# Binding the helix, loop and strand edge of a putative nickel-responsive regulator

The target is a putative nickel-responsive regulator from Thermoprotei. The site chosen on it poses a mixed chemical problem. An acidic, polar helix runs into a loop and then a strand, so one binder surface has to satisfy carboxylates, a histidine, a few greasy side chains and exposed backbone all at once. Structures and binding changes alike are computed predictions; no measurement has confirmed them.

Target sequence: MKKPVKFGIYLPEDLARELGECMKITGIRKRSKIIQEALRLFIVEHRWKTVGKASGVIGVVYNHEVRGVDEALTDIQHEYLDIIVSTVHVHLDKEKCMLAIIVRGDTGRIKELLSNIMNIKGVLITRPMLLETS

Starting binder, a 94-residue three-helix minibinder: NDDRAVLSYAKHRIRFFRRLLAYHERRIQRLQRSAGSGSSRGRRRRRRIRRYLRILIRHMRQLLKEAKAFGFPREAREINRLLKRAYRLLRRLQ

A model of the two together, with the target as the first chain:
């Protein structure tokens, strides 16, 4: 017998507004349903990781106006120099930047990098595209 | 074919290391112009930059060894130039 789990979430104002707009466009009337769909996609995207080696790209979108975010992102790159091949930084608009991180190496280390980036204040989106190579 | 892949990897890593060095050089310049460069916050920032420069040097030395082993003299010269620049930055931080 399955028992549902309930908990609350905290959304930034702009994200809550965008969620509301998405609900109108899609016709989905329950927040729980849209959040479940989003979580399923996130889980699939992040489950690939097992033992071994991978190559690929980690895409990062962040608000560069958040105090310390640029330093935190640069500092974390030094902690993972063993798996980072190259990076590309692109200014998207007045507030947002994209950082593309080309990675090659241990899957466990790449997973650590992903997790640590997601937890940096100011990081908005982290999307991996990884290809298993061994 | 393996040489071509190793060369491509080295070229990408060299550009990446150059970018990181340029970032640290700008941080050092800002720090040296700051009124609070001798403060406890300034001293912590100096220590952090030194730590990252040493990590970067270690990785550049590893790449230099690989470039020499595979016979990539242009890349080896570029890495040596980056190493000299990194050591100069360390000396500026003491």
């Amino acid at each position: 017998m399955k028992k549902p789990v309930k908990f609350g979430i905290y959304l930034p104002e702009d994200l809550a507004r965008e969620l509301g707009e998405c609900m109108k466009i899609t016709g989905i009337r329950k927040r729980s349903k849209i959040i479940q769909e989003a979580l399923r996609l996130f889980i699939v995207e992040h489950r690939w990781k097992t033992v071994g080696k991978a190559s690929g790209v980690i895409g990062v979108v962040y608000n560069h106006e958040v105090r310390g975010v640029d330093e935190a992102l640069t500092d974390i790159q030094h902690e993972y120099l063993d798996i980072i091949v190259s990076t590309v930084h692109v200014h998207l608009d007045k507030e947002k930047c994209m950082l593309a991180i080309i990675v090659r190496g241990d899957t466990g280390r790449i997973k650590e990098l992903l997790s640590n980036i997601m937890n940096i204040k100011g990081v908005l989106i982290t999307r991996p595209m990884l290809l298993e190579t061994s | 074919n393996d040489d071509r892949a190793v060369l491509s990897y080295a070229k990408h890593r060299i550009r990446f290391f150059r970018r990181l060095l340029a970032y640290h050089e700008r941080r050092i310049q800002r720090l040296q112009r700051s009124a609070g460069s001798g403060s406890s916050r300034g001293r912590r920032r100096r220590r952090r930059i030194r730590r990252y420069l040493r990590i970067l040097i270690r990785h550049m030395r590893q790449l230099l060894k690989e470039a020499k082993a595979f016979g990539f003299p242009r890349e080896a010269r570029e890495i040596n130039r980056l190493l000299k620049r990194a050591y100069r930055l360390l000396r500026r931080l003491q």

On the target, the helix offers D70, E71, T74, D75, Q77, H78 and E79. The loop adds L81, D82 and I84, and the strands add V85, S86, T87 and R104. The binder answers mostly with helix 1. In the starting model, Y9 sits against target V85 and R104, R13 hydrogen-bonds to the target backbone at L81 and I84, and F16 covers L81, I84, S86 and T87. Further along, L20, Y23 and H24 meet the target helix, while Y52 and H59 reach in from helix 2. Each candidate below is compared with the current lead, which is the starting design at first.

## F16→W

This mutation swaps one aromatic side chain in the middle of helix 1 for a larger one. It is predicted to strongly diminish binding, and the lead stays as it is. F16 lies over target L81, I84, S86 and T87; with W16, the model no longer places the binder with any confidence. Tryptophan's extra bulk is probably hard to fit here.

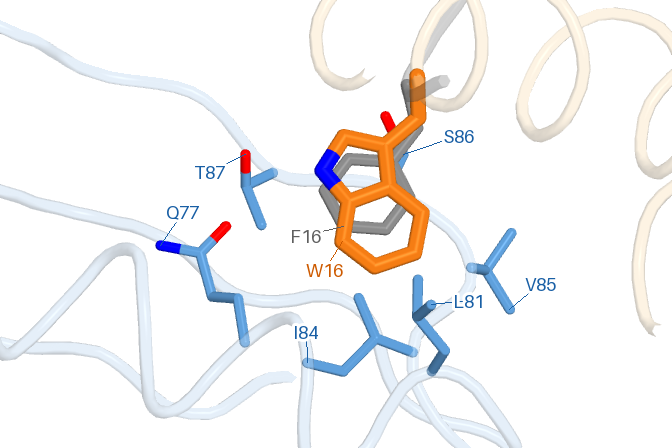
F16→W on the binder, with the old side chain in gray, the new one in orange and target residues Q77, L81, I84, V85, S86 and T87 in blue. The close-ups each come from a single predicted structure, whose polar contacts are dashed; the discussion ignores those that don't recur across predictions.

## S34→D with I57→V

One mutation puts an acid in the loop after helix 1, and the other trims a hydrophobic side chain on helix 2. Together they are predicted to boost binding, and the pair is carried forward as the current lead. Neither position has a steady contact with the target before or after, so the interface doesn't explain the gain. The two changes can't be told apart either.

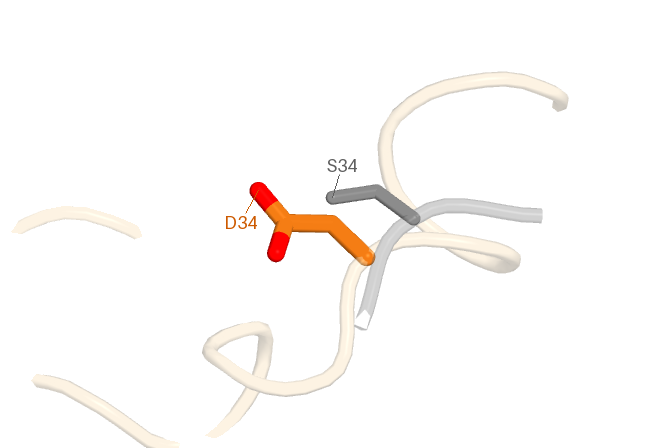
S34→D in the binder's loop, where no target residue is close enough to be drawn.

## H12→A

Here a helix 1 histidine at the strand edge is cut back to a methyl group. The candidate is expected to be a much weaker binder, so it is dropped. That is a large effect for a residue that only grazes target V85 and S86. With A12 the complex is no longer modelled confidently, and the slight contacts lost don't account for so big a drop.

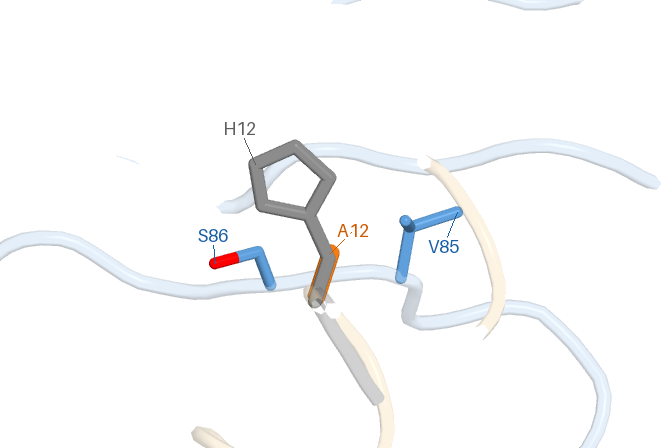
H12→A laid onto the earlier design's modelled position, with target V85 and S86.

## R27→Y

R27, near the end of helix 1, gives up its positive charge for an aromatic ring. The mutation is predicted to be harmful, and the lead is unchanged. R27 lies along target E71 and forms salt bridges with E71 and D75, whereas Y27 only brushes E71. Elsewhere H12 settles on S86, R19 hydrogen-bonds to Q77 and R48 forms a salt bridge with D75, but these gains don't make up the difference. The likely cost is a missing positive charge beside two acids.

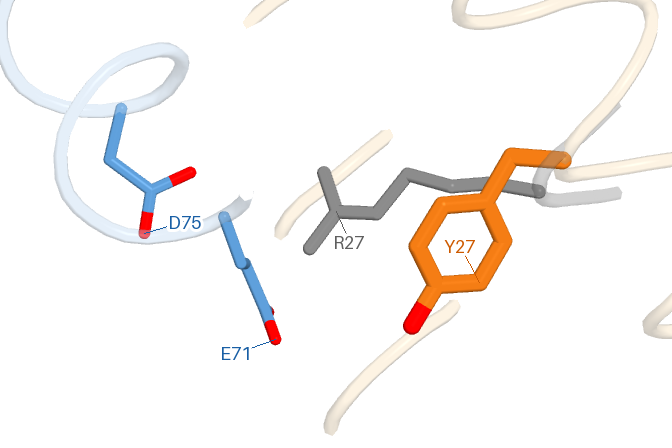
R27→Y on the binder, with target E71 and D75.

## H24→D

This mutation replaces a helix 1 histidine facing target H78 with a short acid. It is predicted to stabilize the complex and becomes part of the current lead. H24 both hydrogen-bonds to H78 and stacks against it; D24 keeps the hydrogen bond and loses the packing. Binder Y52 also picks up a hydrogen bond to E79 and packs on it. An acid may simply be a better polar partner for the target's histidine than a second histidine is.

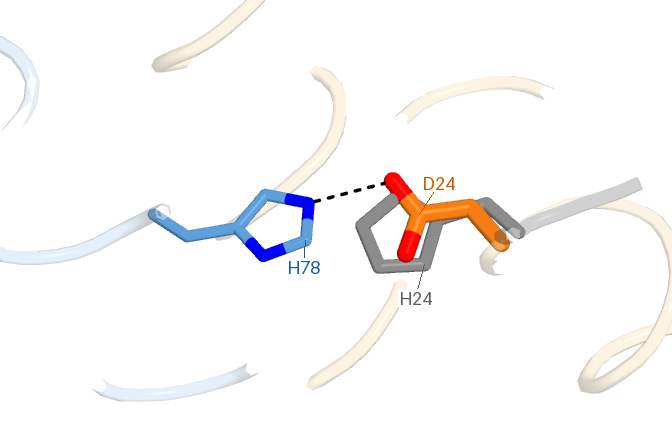
H24→D on the binder, facing target H78.

## R19→M

A charged side chain on helix 1 becomes a flexible, uncharged one of similar length. The change is predicted to be harmless, with binding about the same, and the lead is kept. R19 hydrogen-bonds to target Q77 and T87, while M19 merely comes near them. Those hydrogen bonds therefore seem to contribute little to the prediction.

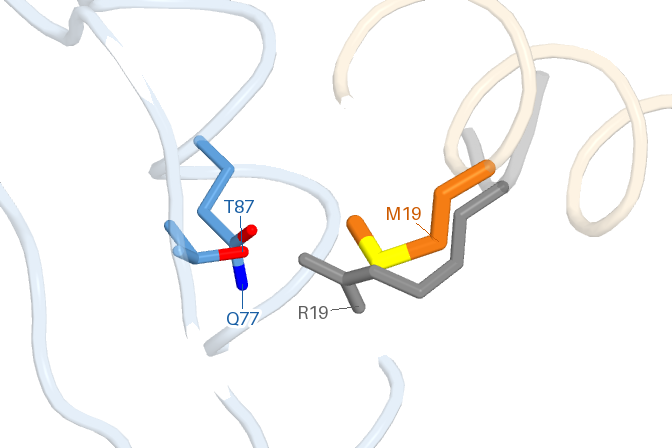
R19→M on the binder, with target Q77 and T87.

## R81→A

This mutation removes a long charged side chain from helix 3. Predicted binding hardly moves, and the lead stays. Neither R81 nor A81 has a steady contact with the target, which fits the neutral result.

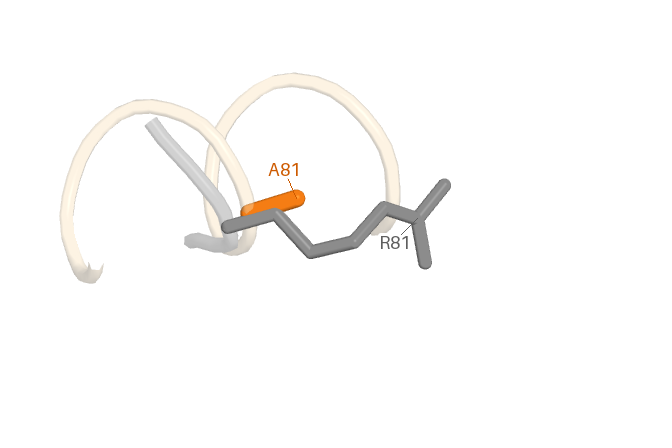
R81→A on helix 3 of the binder, where no target residue is close enough to be drawn.

## R13→T with L20→V

Both mutations shorten side chains on the target-facing side of helix 1. The pair is predicted to severely destabilize the complex, so the lead stands. R13 hydrogen-bonds to the target backbone at I84 and packs on V85, and L20 packs on H78 and L81. Neither T13 nor V20 keeps a confidently modelled contact. Threonine lacks arginine's reach and charge, but this candidate alone can't divide the loss between the two positions.

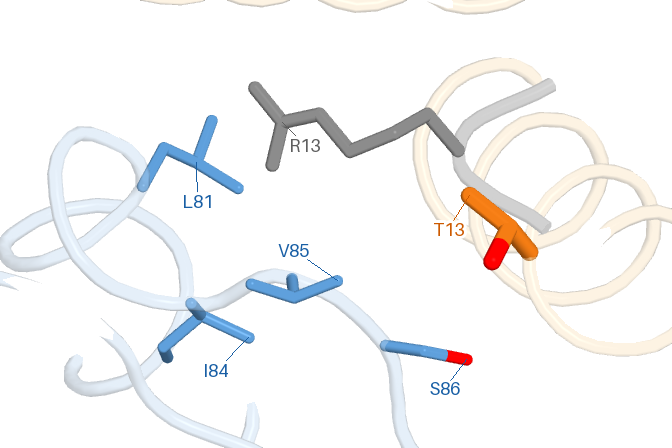
R13→T on the binder, with target L81, I84, V85 and S86.

## D24→I

The acid at position 24 becomes a branched hydrophobic side chain. The candidate is expected to be a far weaker binder and is set aside. D24's hydrogen bond to target H78 goes, and no confident placement replaces it. Isoleucine's side chain can't hydrogen-bond, which probably leaves the histidine without a polar partner.

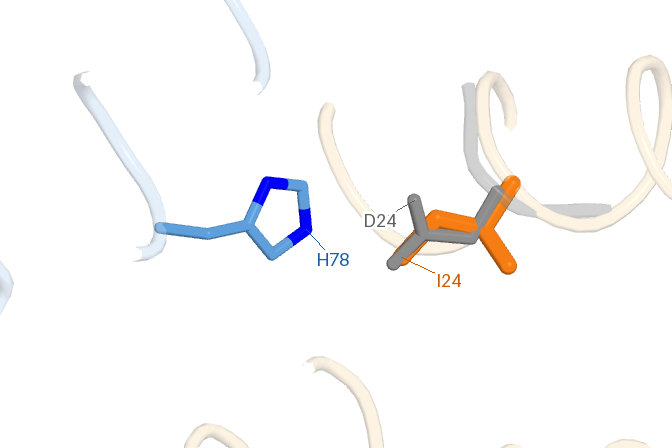
D24→I laid onto the earlier design's modelled position, with target H78.

## R13→S

Arginine 13 is now replaced on its own, by a small polar residue. The mutation is predicted to be very harmful, and the lead is unchanged. The hydrogen bond to the I84 backbone disappears, and S13 is left just grazing V85. Serine is polar but short, so polarity without reach appears not to be enough.

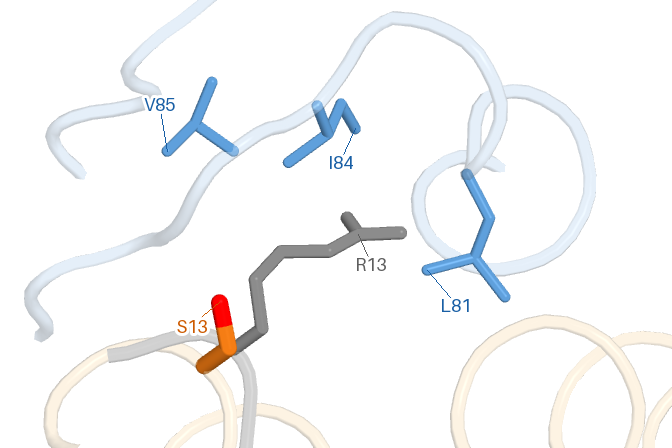
R13→S on the binder, with target L81, I84 and V85.

## Y9→N with R13→V

Two neighbours on helix 1 change together: an aromatic becomes a small amide, and arginine becomes a compact hydrophobic. Binding is predicted to fall sharply, and the lead remains. Y9 loses its packing on target V85, with N9 only skirting R104. V13 still packs on V85 but no longer hydrogen-bonds to the I84 backbone. Touching V85 thus doesn't rescue position 13 in this pairing, though the loss of Y9 may share the blame.

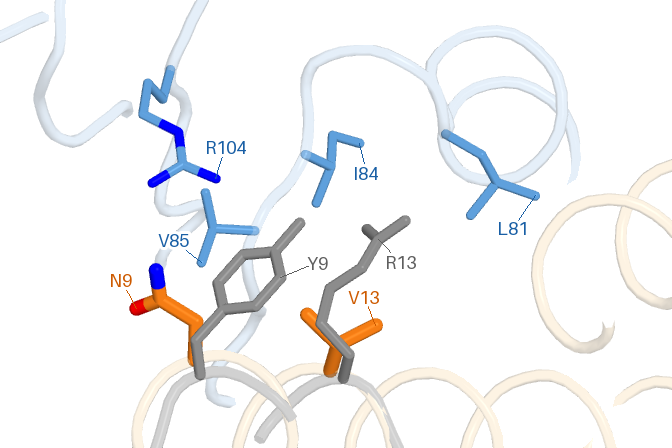
Y9→N and R13→V on the binder, with target L81, I84, V85 and R104.

## L20→H with Y23→H

Two histidines take the place of a leucine and a tyrosine facing the target helix. The pair is predicted to greatly diminish binding, so it isn't adopted. H20 gains a hydrogen bond to Q77 and packs on Q77 and H78, but gives up L81. H23 gains a hydrogen bond to E71 and still packs on T74. Meanwhile F16 leaves Q77, Y52 leaves E79 and H12 moves onto S86. Histidine is more polar than leucine, a plausible handicap beside L81, but the two mutations are not separated.

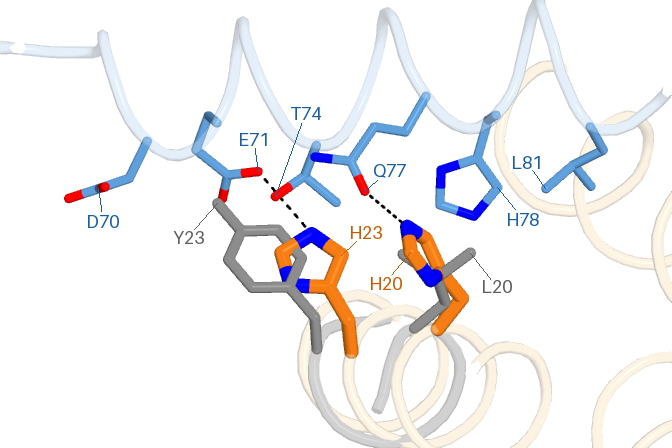
L20→H and Y23→H on the binder, with target D70, E71, T74, Q77, H78 and L81.

## R13→N

Position 13 now carries a short amide in place of arginine. The candidate is predicted to bind much more weakly, and the lead holds. The contacts with I84 and V85 are lost, with no confident placement in their stead. Asparagine can hydrogen-bond, so its shorter reach and missing charge are the likelier problems.

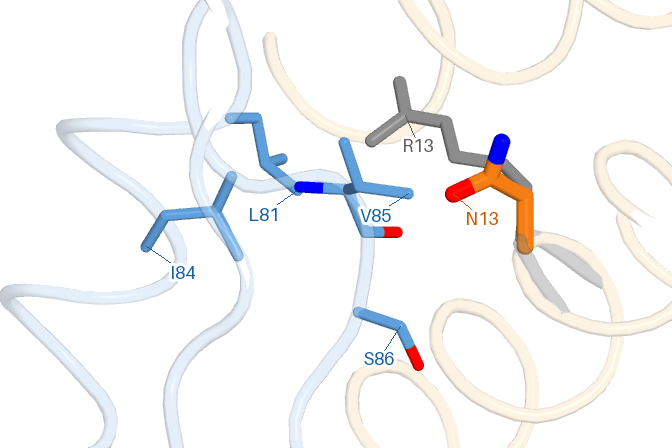
R13→N laid onto the earlier design's modelled position, with target L81, I84, V85 and S86.

## F16→L

The central aromatic of helix 1 becomes a smaller, aliphatic residue. This is predicted to be helpful, and L16 joins the current lead. F16 spreads over Q77, L81, I84, S86 and T87, while L16 keeps only L81 and I84. Around it, H12 now packs on S86 and L20 on Q77. The smaller side chain may leave room for these neighbours while still covering the greasy pair.

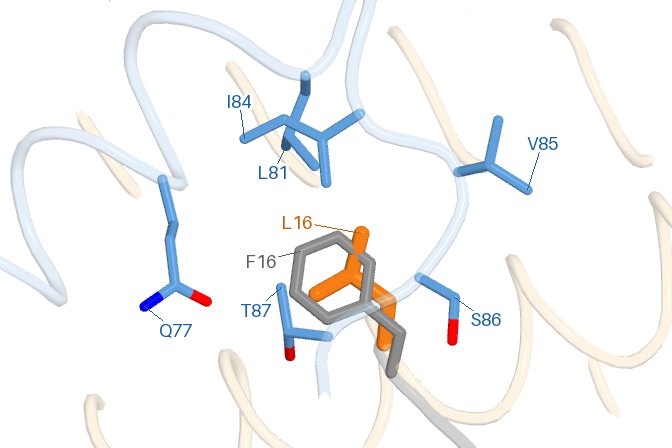
F16→L on the binder, with target Q77, L81, I84, V85, S86 and T87.

## L16→F with R27→I

Phenylalanine returns at position 16 while R27 becomes a hydrophobic residue. Together they are predicted to diminish binding, and the lead is retained. F16 regains Q77 and T87, but L20 loses Q77. I27 has no steady contact, and R45 from helix 2 takes over salt bridges with E71 and D75. Phenylalanine is already the less favored choice at 16, so the share due to I27 is unclear, though an uncharged residue suits this acidic patch poorly.

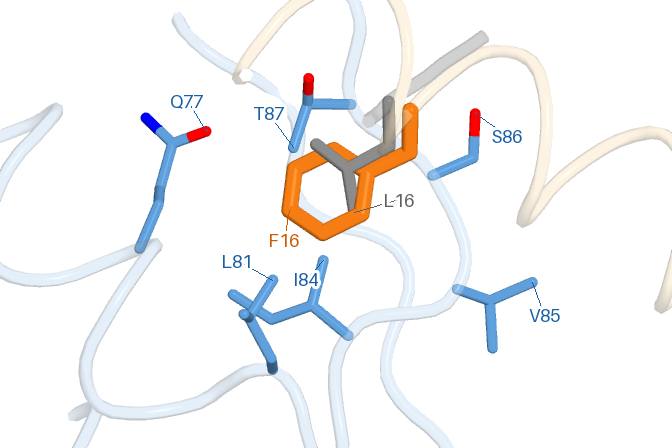
L16→F on the binder, with target Q77, L81, I84, V85, S86 and T87.

## L16→F with D24→S

The same change at 16 is paired with a small, neutral polar residue at 24. The candidate is expected to be a much weaker binder, and the lead is unchanged. F16 again reaches Q77, S86 and T87, at the expense of H12's packing on S86 and L20's on Q77. S24 loses the hydrogen bond to H78 and only skims it. An earlier lead carries F16 with D24 and suffers no such large penalty, so the missing acid probably matters.

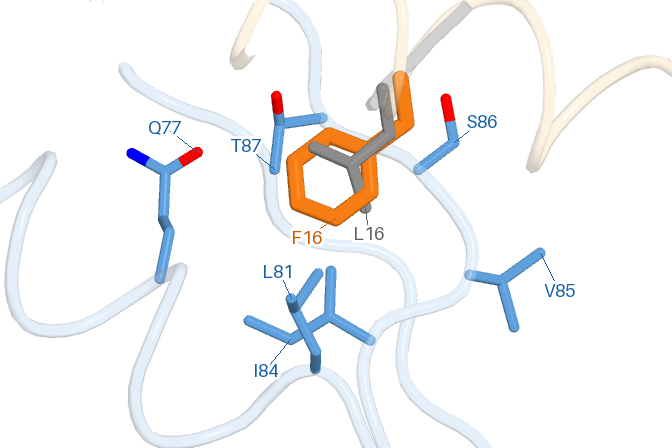
L16→F on the binder, with target Q77, L81, I84, V85, S86 and T87.

## H12→A on the L16 lead

The histidine-to-alanine mutation is made again, now beside D24 and L16. This time it is predicted to be harmless, and the lead is kept. H12 packs on S86, whereas A12 only comes near V85 and S86. The earlier drop therefore depends on its surroundings, and the contacts don't show why.

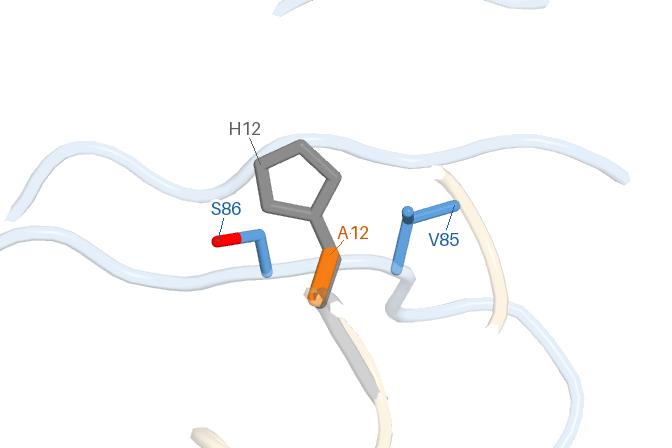
H12→A on the binder, with target V85 and S86.

## H12→A with R27→K

Alanine at 12 is combined with a swap of one positively charged residue for another at 27. Predicted binding stays about level, so the lead stands. A12 again only nears V85 and S86, while K27 keeps R27's packing on E71 and its salt bridges with E71 and D75. Positive charge, rather than arginine in particular, seems to be what counts at 27.

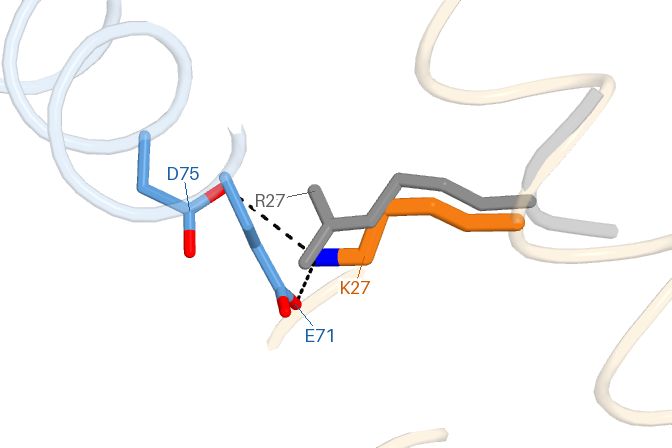
R27→K on the binder, with target E71 and D75.

## The resulting design

The overall best is the F16→L candidate, which carries S34→D, I57→V, H24→D and F16→L. It is expected to be a much stronger binder than the starting design.

Final binder: NDDRAVLSYAKHRIRLFRRLLAYDERRIQRLQRDAGSGSSRGRRRRRRIRRYLRILVRHMRQLLKEAKAFGFPREAREINRLLKRAYRLLRRLQ

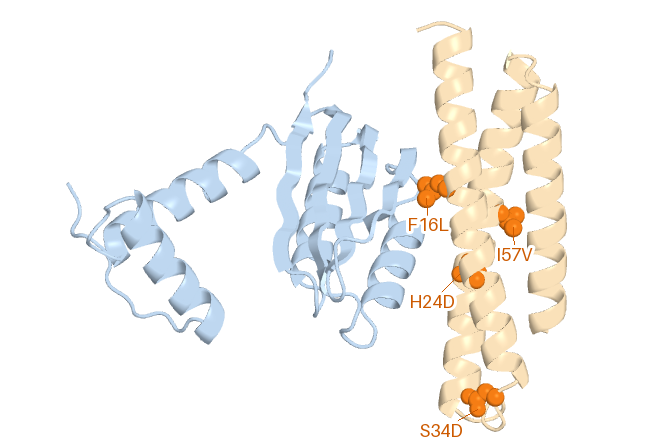
The whole final complex, with the target in pale blue, the binder in pale orange and the side chains that differ from the start as orange spheres.

## What this target wants from a binder

The predictions favor a helix 1 that changes character along its length. At the strand end, position 13 wants arginine, long enough to hydrogen-bond to the target backbone around L81 and I84 while packing on V85. Serine and asparagine each fail there alone, and threonine and valine fail in company. Position 16 wants a medium-sized hydrophobic over L81 and I84: leucine is favored over phenylalanine, and tryptophan is best avoided.

Facing H78, position 24 favors aspartate. Histidine is tolerated less well, isoleucine is strongly disfavored, and serine looks poor, though it is tried only alongside F16. Near E71 and D75, position 27 wants a positive charge, from arginine or apparently lysine, and not tyrosine; isoleucine is also a doubtful choice.

Keeping Y9, L20 and Y23 is the cautious course, since every candidate that changes them is predicted to do badly, but always with a second mutation present. Position 19 tolerates methionine, and position 81, away from the target, tolerates alanine. Position 12 depends on context: alanine is harmful in one lead and harmless in a later one, so a verdict on a side chain is worth rechecking once its neighbours change. Finally, the gain from S34→D with I57→V is a reminder that changes outside the interface can matter even when the contacts can't say why.